The binder covers a mostly helical surface on a bacterial HNH domain-containing protein, where nonpolar side chains lie among charged and polar ones. It is a 63-residue minibinder that approaches the target mainly with its first and third helices.

Target sequence: MIKLNRPVCPHPDALARGNYKHPANKEALKAANSDKCMYCESKISQISFAEIEHFKPKDNDKFPHLEFVWENLGYSCQKCNNQKSNKFHNDTPYIDPYHDEPANYFYAAGTWLFVKNGCERADLSIRDIGLNRPELLEKRLEKITEIQKAITACYRTGNVSLRDFALAELRREAETKKEYSFFVKALISAHAV

Starting binder: QREEALEILRAFSVLMPPKIRKAVLDYLDNGGTGDFDFDFDFDDEEVREAGRFLRRLLKLMRQ

Predicted starting complex, target first:
Amino acid sequence: MIKLNRPVCPHPDALARGNYKHPANKEALKAANSDKCMYCESKISQISFAEIEHFKPKDNDKFPHLEFVWENLGYSCQKCNNQKSNKFHNDTPYIDPYHDEPANYFYAAGTWLFVKNGCERADLSIRDIGLNRPELLEKRLEKITEIQKAITACYRTGNVSLRDFALAELRREAETKKEYSFFVKALISAHAV
Amino acid sequence: QREEALEILRAFSVLMPPKIRKAVLDYLDNGGTGDFDFDFDFDDEEVREAGRFLRRLLKLMRQ
């Protein structure tokens, strides 16, 4: 999970008409997230279908008045959306990447997402959304293994100019547009100057 | 320097977009010799970034 910026709603009239799935609004959320799930950072469009996520669920027993509110909508993968379902905790809300800084609540170590300082909101987010589910651990392991091989190749060169050039390029894999950038950033930072 | 650059290129190949990755792996499978001629003027930002890295790395291999 990384900090996100909600774009301006391109089609507010669709929301006013009770349509939260308008393609222009979905494309804006997708583009702002670089096609990544707002929770797990998995790239979505080439593998699966994306969900329009209600951060506060639209269920009539929860937050039906927020169903068409732009500030409650996000871009998620089907698995994070399905795991979260209609769950929500009013006194201990999940970490919202559009409002919270996730780096204040979580840290990455290897493939695992950990809670900072025993934060209950962060703990509930991991458990209820399934942010350490086996398939995510596998995908994160693939990415981290590739990054580690690249780090190793950089530091095994005896040529300082080649090393510094390659390390600078490798740091781009920690950019927010990249898949699992929260975990890649943690790995690269362990080797930082 | 050339052998070290080829090791770096192989390690980074899996981080590249599929179109570029295939061209890079084919180049490496041919021993990393000859010209690597790839058009980097795509609209995809990730393809352009990988292309800039490749161009600079290949320059370093020729030194």

All structures and outcomes here come from computational prediction and may differ from real binding. Each variant mutates the binder and is compared with the parent sequence, the best design up to that point.

## Variant 1

Problem: What follows from E to K at position 4 in helix 1 and F to L at position 53 in helix 3?

Solution: Predicted binding is about unchanged, so the parent sequence stays. E4 hydrogen-bonds to the target's T157 and G158 backbone, whereas K4 only grazes R156 and T157. L53 keeps phenylalanine's contacts with the target's F165 and E169. A new backbone hydrogen bond between binder L60 and target N159 may offset the losses.

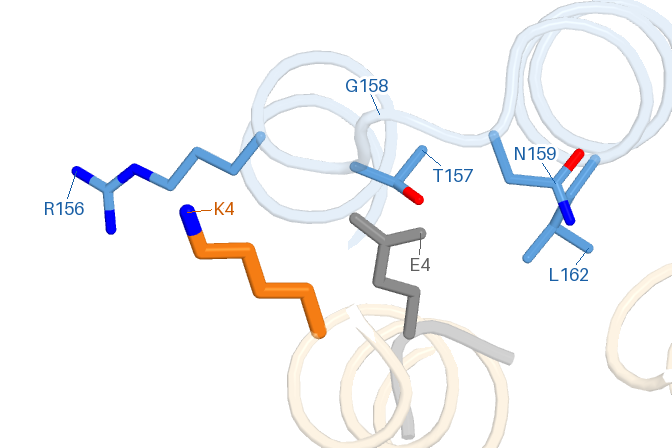
E to K at position 4 near target R156, T157 and G158, with the old side chain gray, the new one orange and target residues blue. Dashes in these pictures mark polar contacts in a single prediction; the discussion ignores those that don't recur across predictions.

## Variant 2

Problem: How does the binder fare with L to H at position 15 in helix 1, plus E to P at position 49 and L to V at position 60 in helix 3?

Solution: It underperforms in silico and is dropped. No reliable complex emerges, so the new contacts are unknown. Histidine brings polarity where L15 meets the target's E146, I147 and E173. Proline cannot form E49's salt bridges and may distort the helix, while valine has less reach than L60 toward target F165. Any of these could be responsible.

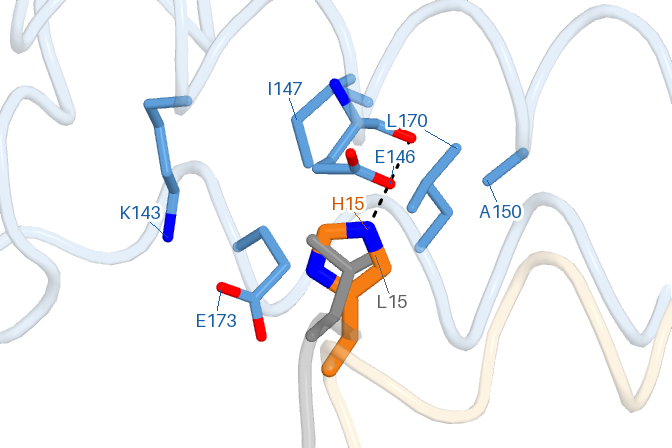
L to H at position 15 near target E146, I147 and E173.

## Variant 3

Problem: Helix 3 receives F to N at position 53, R to K at position 56 and L to F at position 60. What happens?

Solution: The predicted effect is negative, and the parent sequence is retained. All three original residues lean against the target's F165, but the variant cannot be placed with confidence. A small, polar asparagine at 53 may cover that ring poorly, though the mutations cannot be judged separately.

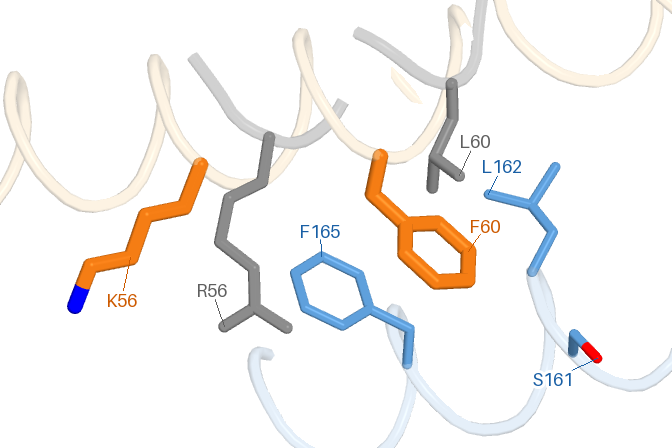
L to F at position 60 and R to K at position 56 near target S161, L162 and F165.

## Variant 4

Problem: What results from E to V at position 4 and F to Y at position 12 in helix 1, with R to K at position 56 in helix 3?

Solution: This is a poorer predicted binder, also discarded, and its position on the target is uncertain. In the parent sequence, F12 nestles among the target's A150, C154, A166, E169 and L170, a largely nonpolar pocket that may not accommodate a hydroxyl. Valine also lacks E4's hydrogen-bonding group, and lysine at 56, shared with variant 3, remains a suspect.

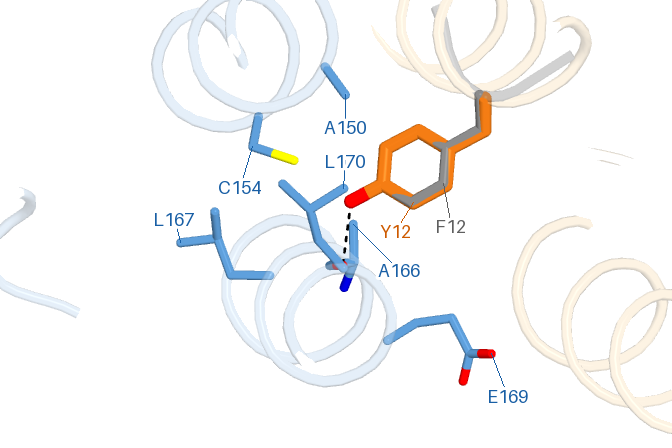
F to Y at position 12 among target A150, C154, A166 and L170.

## Variant 5

Problem: Does it matter if E to Q at position 4 and E to I at position 49 remove an acid from each contacting helix?

Solution: The prediction hardly moves, and neither mutation is kept. Q4 still touches the target's T157 but now hydrogen-bonds to the R156 backbone. I49 rests against target R172, giving up salt bridges to R172, K177 and K178. Binder E46 takes over both lysines, which may compensate.

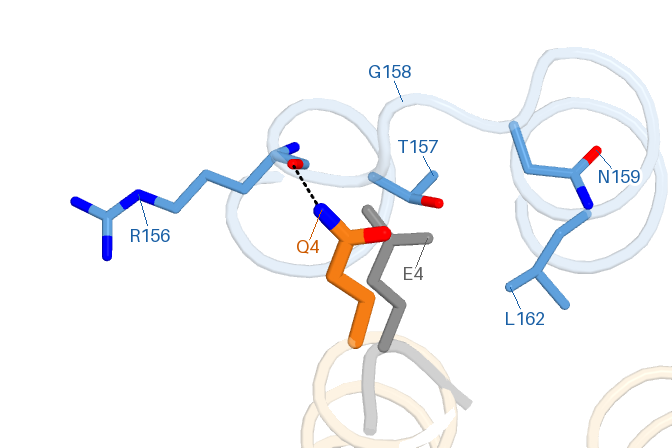
E to Q at position 4 beside target R156 and T157.

## Variant 6

Problem: What is the effect of A to L at position 5 in helix 1 and L to I at position 57 in helix 3?

Solution: The predicted effect is neutral, leaving the parent sequence in place. L5 meets the target's L162 as alanine does, and I57 preserves the contact with target F165, although binder L60 loses its own. Both sites seem to tolerate another aliphatic side chain.

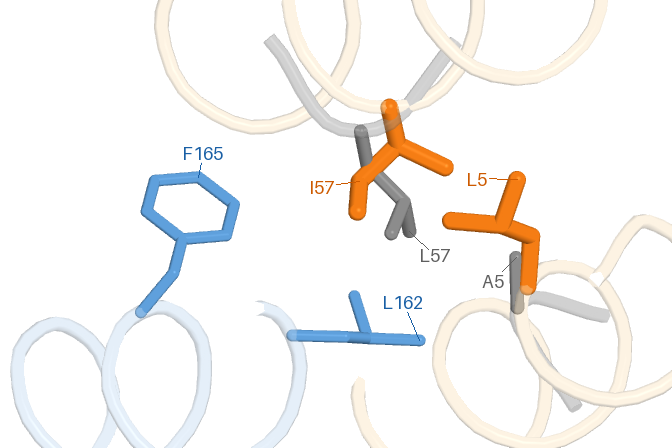
L to I at position 57 and A to L at position 5 near target F165 and L162.

## Variant 7

Problem: How does E to D at position 4 in helix 1 perform alongside E to Q at position 49 and L to M at position 60 in helix 3?

Solution: The variant outperforms in silico and becomes the parent sequence. D4 preserves the hydrogen bonds to the target's T157 and G158. Q49 stays against target R172, trades its salt bridges for a hydrogen bond to E169, and removes a negative charge near E175. Flexible M60 extends leucine's contact with target F165 to S161 and L162. Relieved repulsion and wider nonpolar coverage may both help.

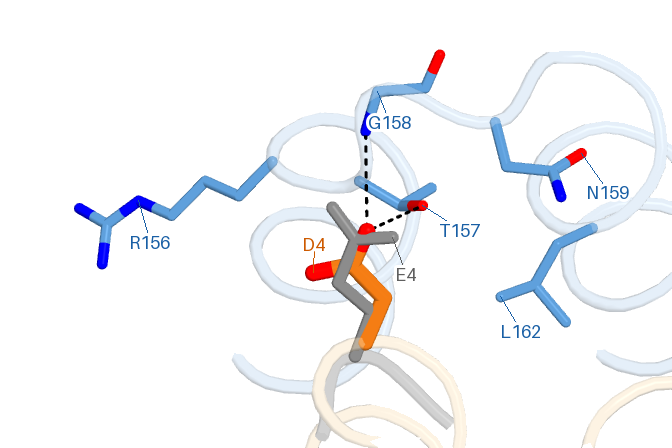
E to D at position 4 beside target T157 and G158.

## Variant 8

Problem: What comes of L to F at position 15 in helix 1 and I to V at position 20 in helix 2?

Solution: A better predicted binder results, and both mutations carry forward. L15 reaches the target's I147 and E173, while F15 also covers E146, A150 and L170. Position 20 has no persistent target contact with either residue, so fuller packing by the ring is the likelier cause, though it is not tested alone. Binder E7 also gains a salt bridge to target R156, while D4 loses its bond to G158.

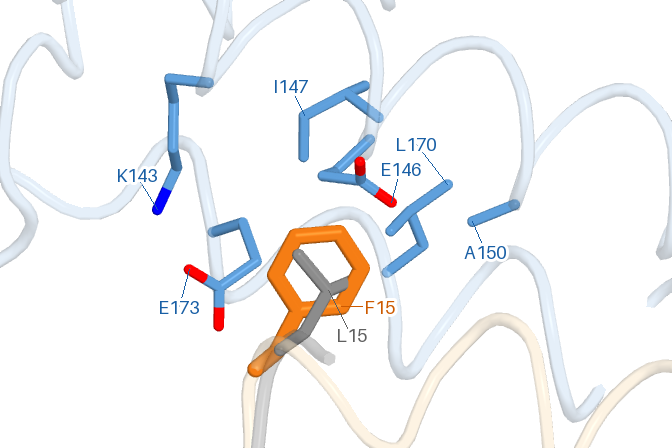
L to F at position 15 among target E146, I147, A150, L170 and E173.

## Variant 9

Problem: Helix 1 takes D to V at position 4, E to Y at position 7 and V to K at position 14, while helix 3 takes Q to R at position 49. What is the outcome?

Solution: The predicted effect is strongly negative, so the variant is set aside. V4 loses the hydrogen bond to the target's T157, and Y7 lies against A153 and R156 without the salt bridge. K14, like valine, touches target E146. R49 puts a positive charge beside target R172, where glutamine is neutral. That repulsion and the lost polar bonds plausibly combine.

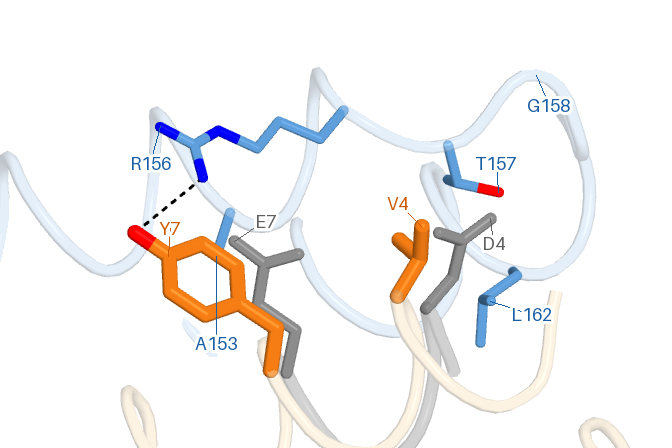
D to V at position 4 and E to Y at position 7 near target A153, R156 and T157.

## Variant 10

Problem: How does helix 3 respond to Q to N at position 49 and R to E at position 56?

Solution: The variant matches the parent sequence in silico and is not adopted. N49 retains the contact with the target's R172. E56 lies against target F165 as arginine does, although binder L57 slips away from it. The carbon portion of residue 56 may matter more there than its charge.

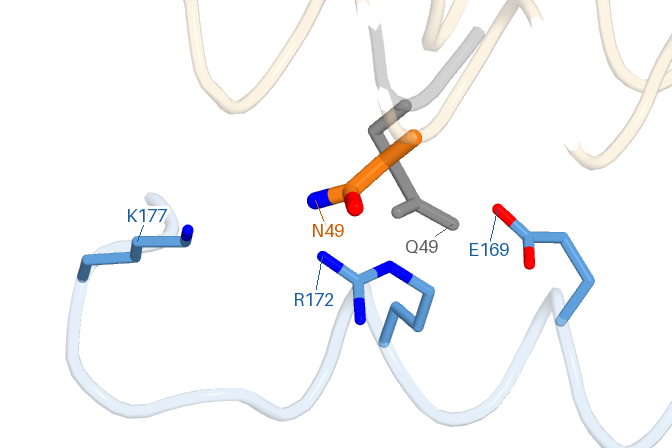
Q to N at position 49 near target E169, R172 and K177.

## Variant 11

Problem: Consider A to V at position 5 and V to P at position 14 in helix 1, D to N at position 37 in a loop, and R to E at position 56 in helix 3. How do they fare?

Solution: The predicted effect is positive, and all four enter the parent sequence. V5 settles against the target's L162, which A5 by now only brushes, and binder Q1 regains a hydrogen bond to target N159. P14 and E56 maintain contact with target E146 and F165, respectively, while residue 37 remains without a lasting contact. A snugger fit at 5 or rigidity from proline could contribute, but neither is isolated.

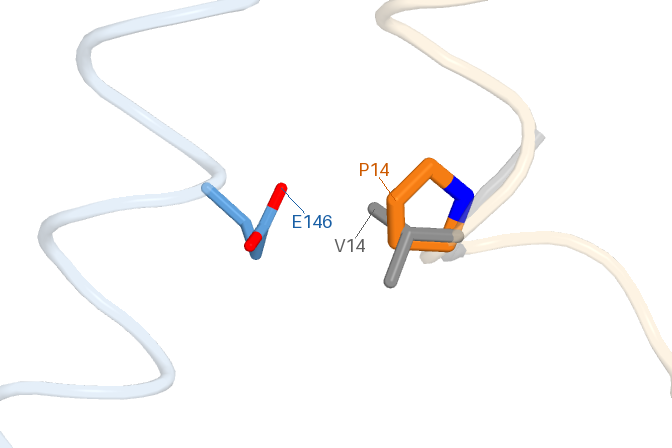
V to P at position 14 beside target E146.

## Variant 12

Problem: What do A to R at position 11 and F to A at position 15 do in helix 1?

Solution: They give a much poorer predicted binder and are rejected. A15 retains only target E173, uncovering E146, I147, A150 and L170. A11 sits against target A150, whereas R11 also reaches A153 and the similarly charged K149. Binder E7 loses its salt bridge too. Lost packing and added repulsion probably both count.

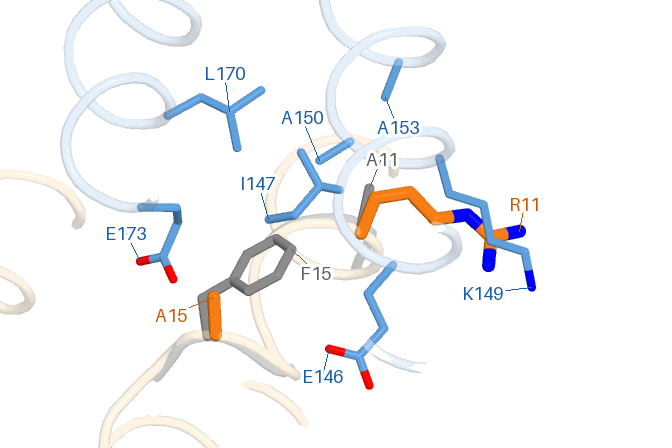
A to R at position 11 and F to A at position 15 near target I147, K149, A150 and L170.

## Variant 13

Problem: What happens with Q to L at position 1 and F to I at position 36 in loops, S to A at position 13 in helix 1, and Q to N at position 49 in helix 3?

Solution: No clear difference is predicted, and the parent sequence stands. L1 touches the target's N159 without glutamine's hydrogen bond. N49 stays on target R172 but loses the bond to E169. Positions 13 and 36 make no consistent target contact before or after. Both hydrogen bonds appear dispensable.

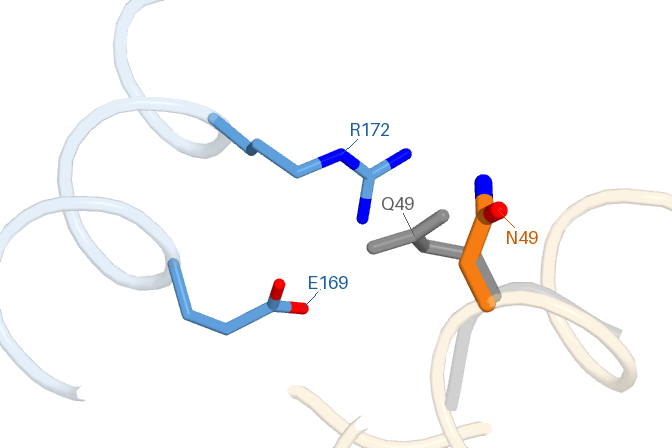
Q to N at position 49 beside target E169 and R172.

## Variant 14

Problem: How does helix 1 handle I to F at position 8 and P to I at position 14?

Solution: The variant underperforms badly in silico and is not kept. F8 adds the target's C154 and T157 to isoleucine's A153, L162 and A166, while I14 still meets target E146. Binder A11 loses target A150. The contacts alone do not explain the drop, though the ring may crowd its site or proline's rigidity may be missed.

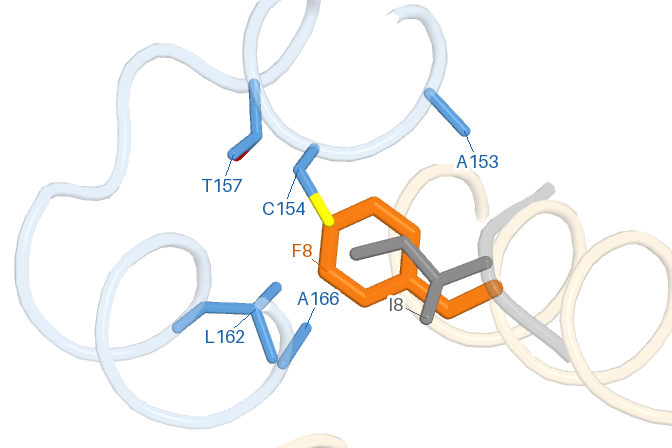
I to F at position 8 among target A153, C154, T157, L162 and A166.

## Variant 15

Problem: What follows from E to Y at position 7 in helix 1 and E to Q at position 46 in helix 3?

Solution: Predicted binding holds roughly level, so the parent sequence remains. Y7 stays against the target's A153 and R156 but loses the salt bridge. Q46 no longer holds target K177 and K178. These ion pairs seem optional, suggesting that Y7 alone does not account for variant 9.

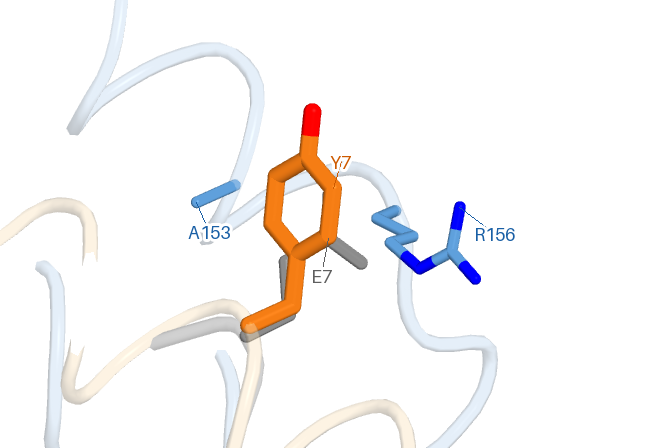
E to Y at position 7 beside target A153 and R156.

## The resulting design

Variant 11 is the best overall and includes the mutations from variants 7 and 8. It is a far better predicted binder than the start, with a confidently modelled interface.

Final binder: QREDVLEILRAFSPFMPPKVRKAVLDYLDNGGTGDFNFDFDFDDEEVRQAGRFLRELLKMMRQ

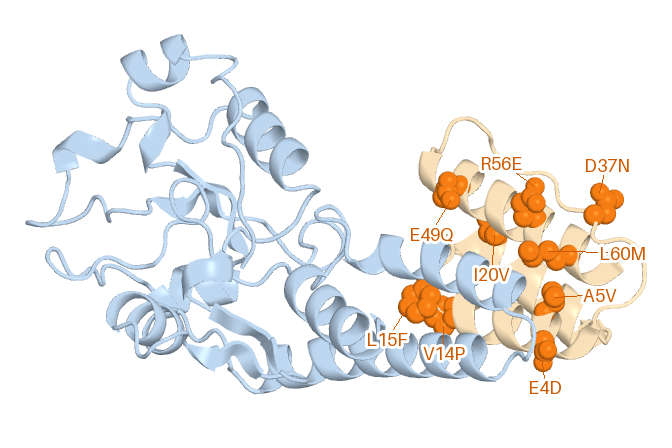
The final complex, with the target pale blue, the binder pale orange and side chains that differ from the start as orange spheres.

## What the target wants

The predictions favor a nonpolar face on binder helix 1: I8 against the target's A153, L162 and A166, F12 in the pocket by C154 and L170, and F15 across I147, A150 and L170. Compact V5, A11 and P14 flank these, and D4 hydrogen-bonds to target T157.

On helix 3, they favor hydrophobic residues at 53, 57 and 60 around target F165, with methionine at 60 also reaching L162. A neutral amide suits position 49 beside target R172, while the salt bridges from binder positions 7 and 46 appear expendable.

Since mutations come in groups, the warnings are tentative. The predictions disfavor arginine at 11 or 49 near the target's positive charges, a small or polar residue at 15, polar groups at 12 or 53, an aromatic ring at 8, valine at 4, lysine at 56 and proline at 49.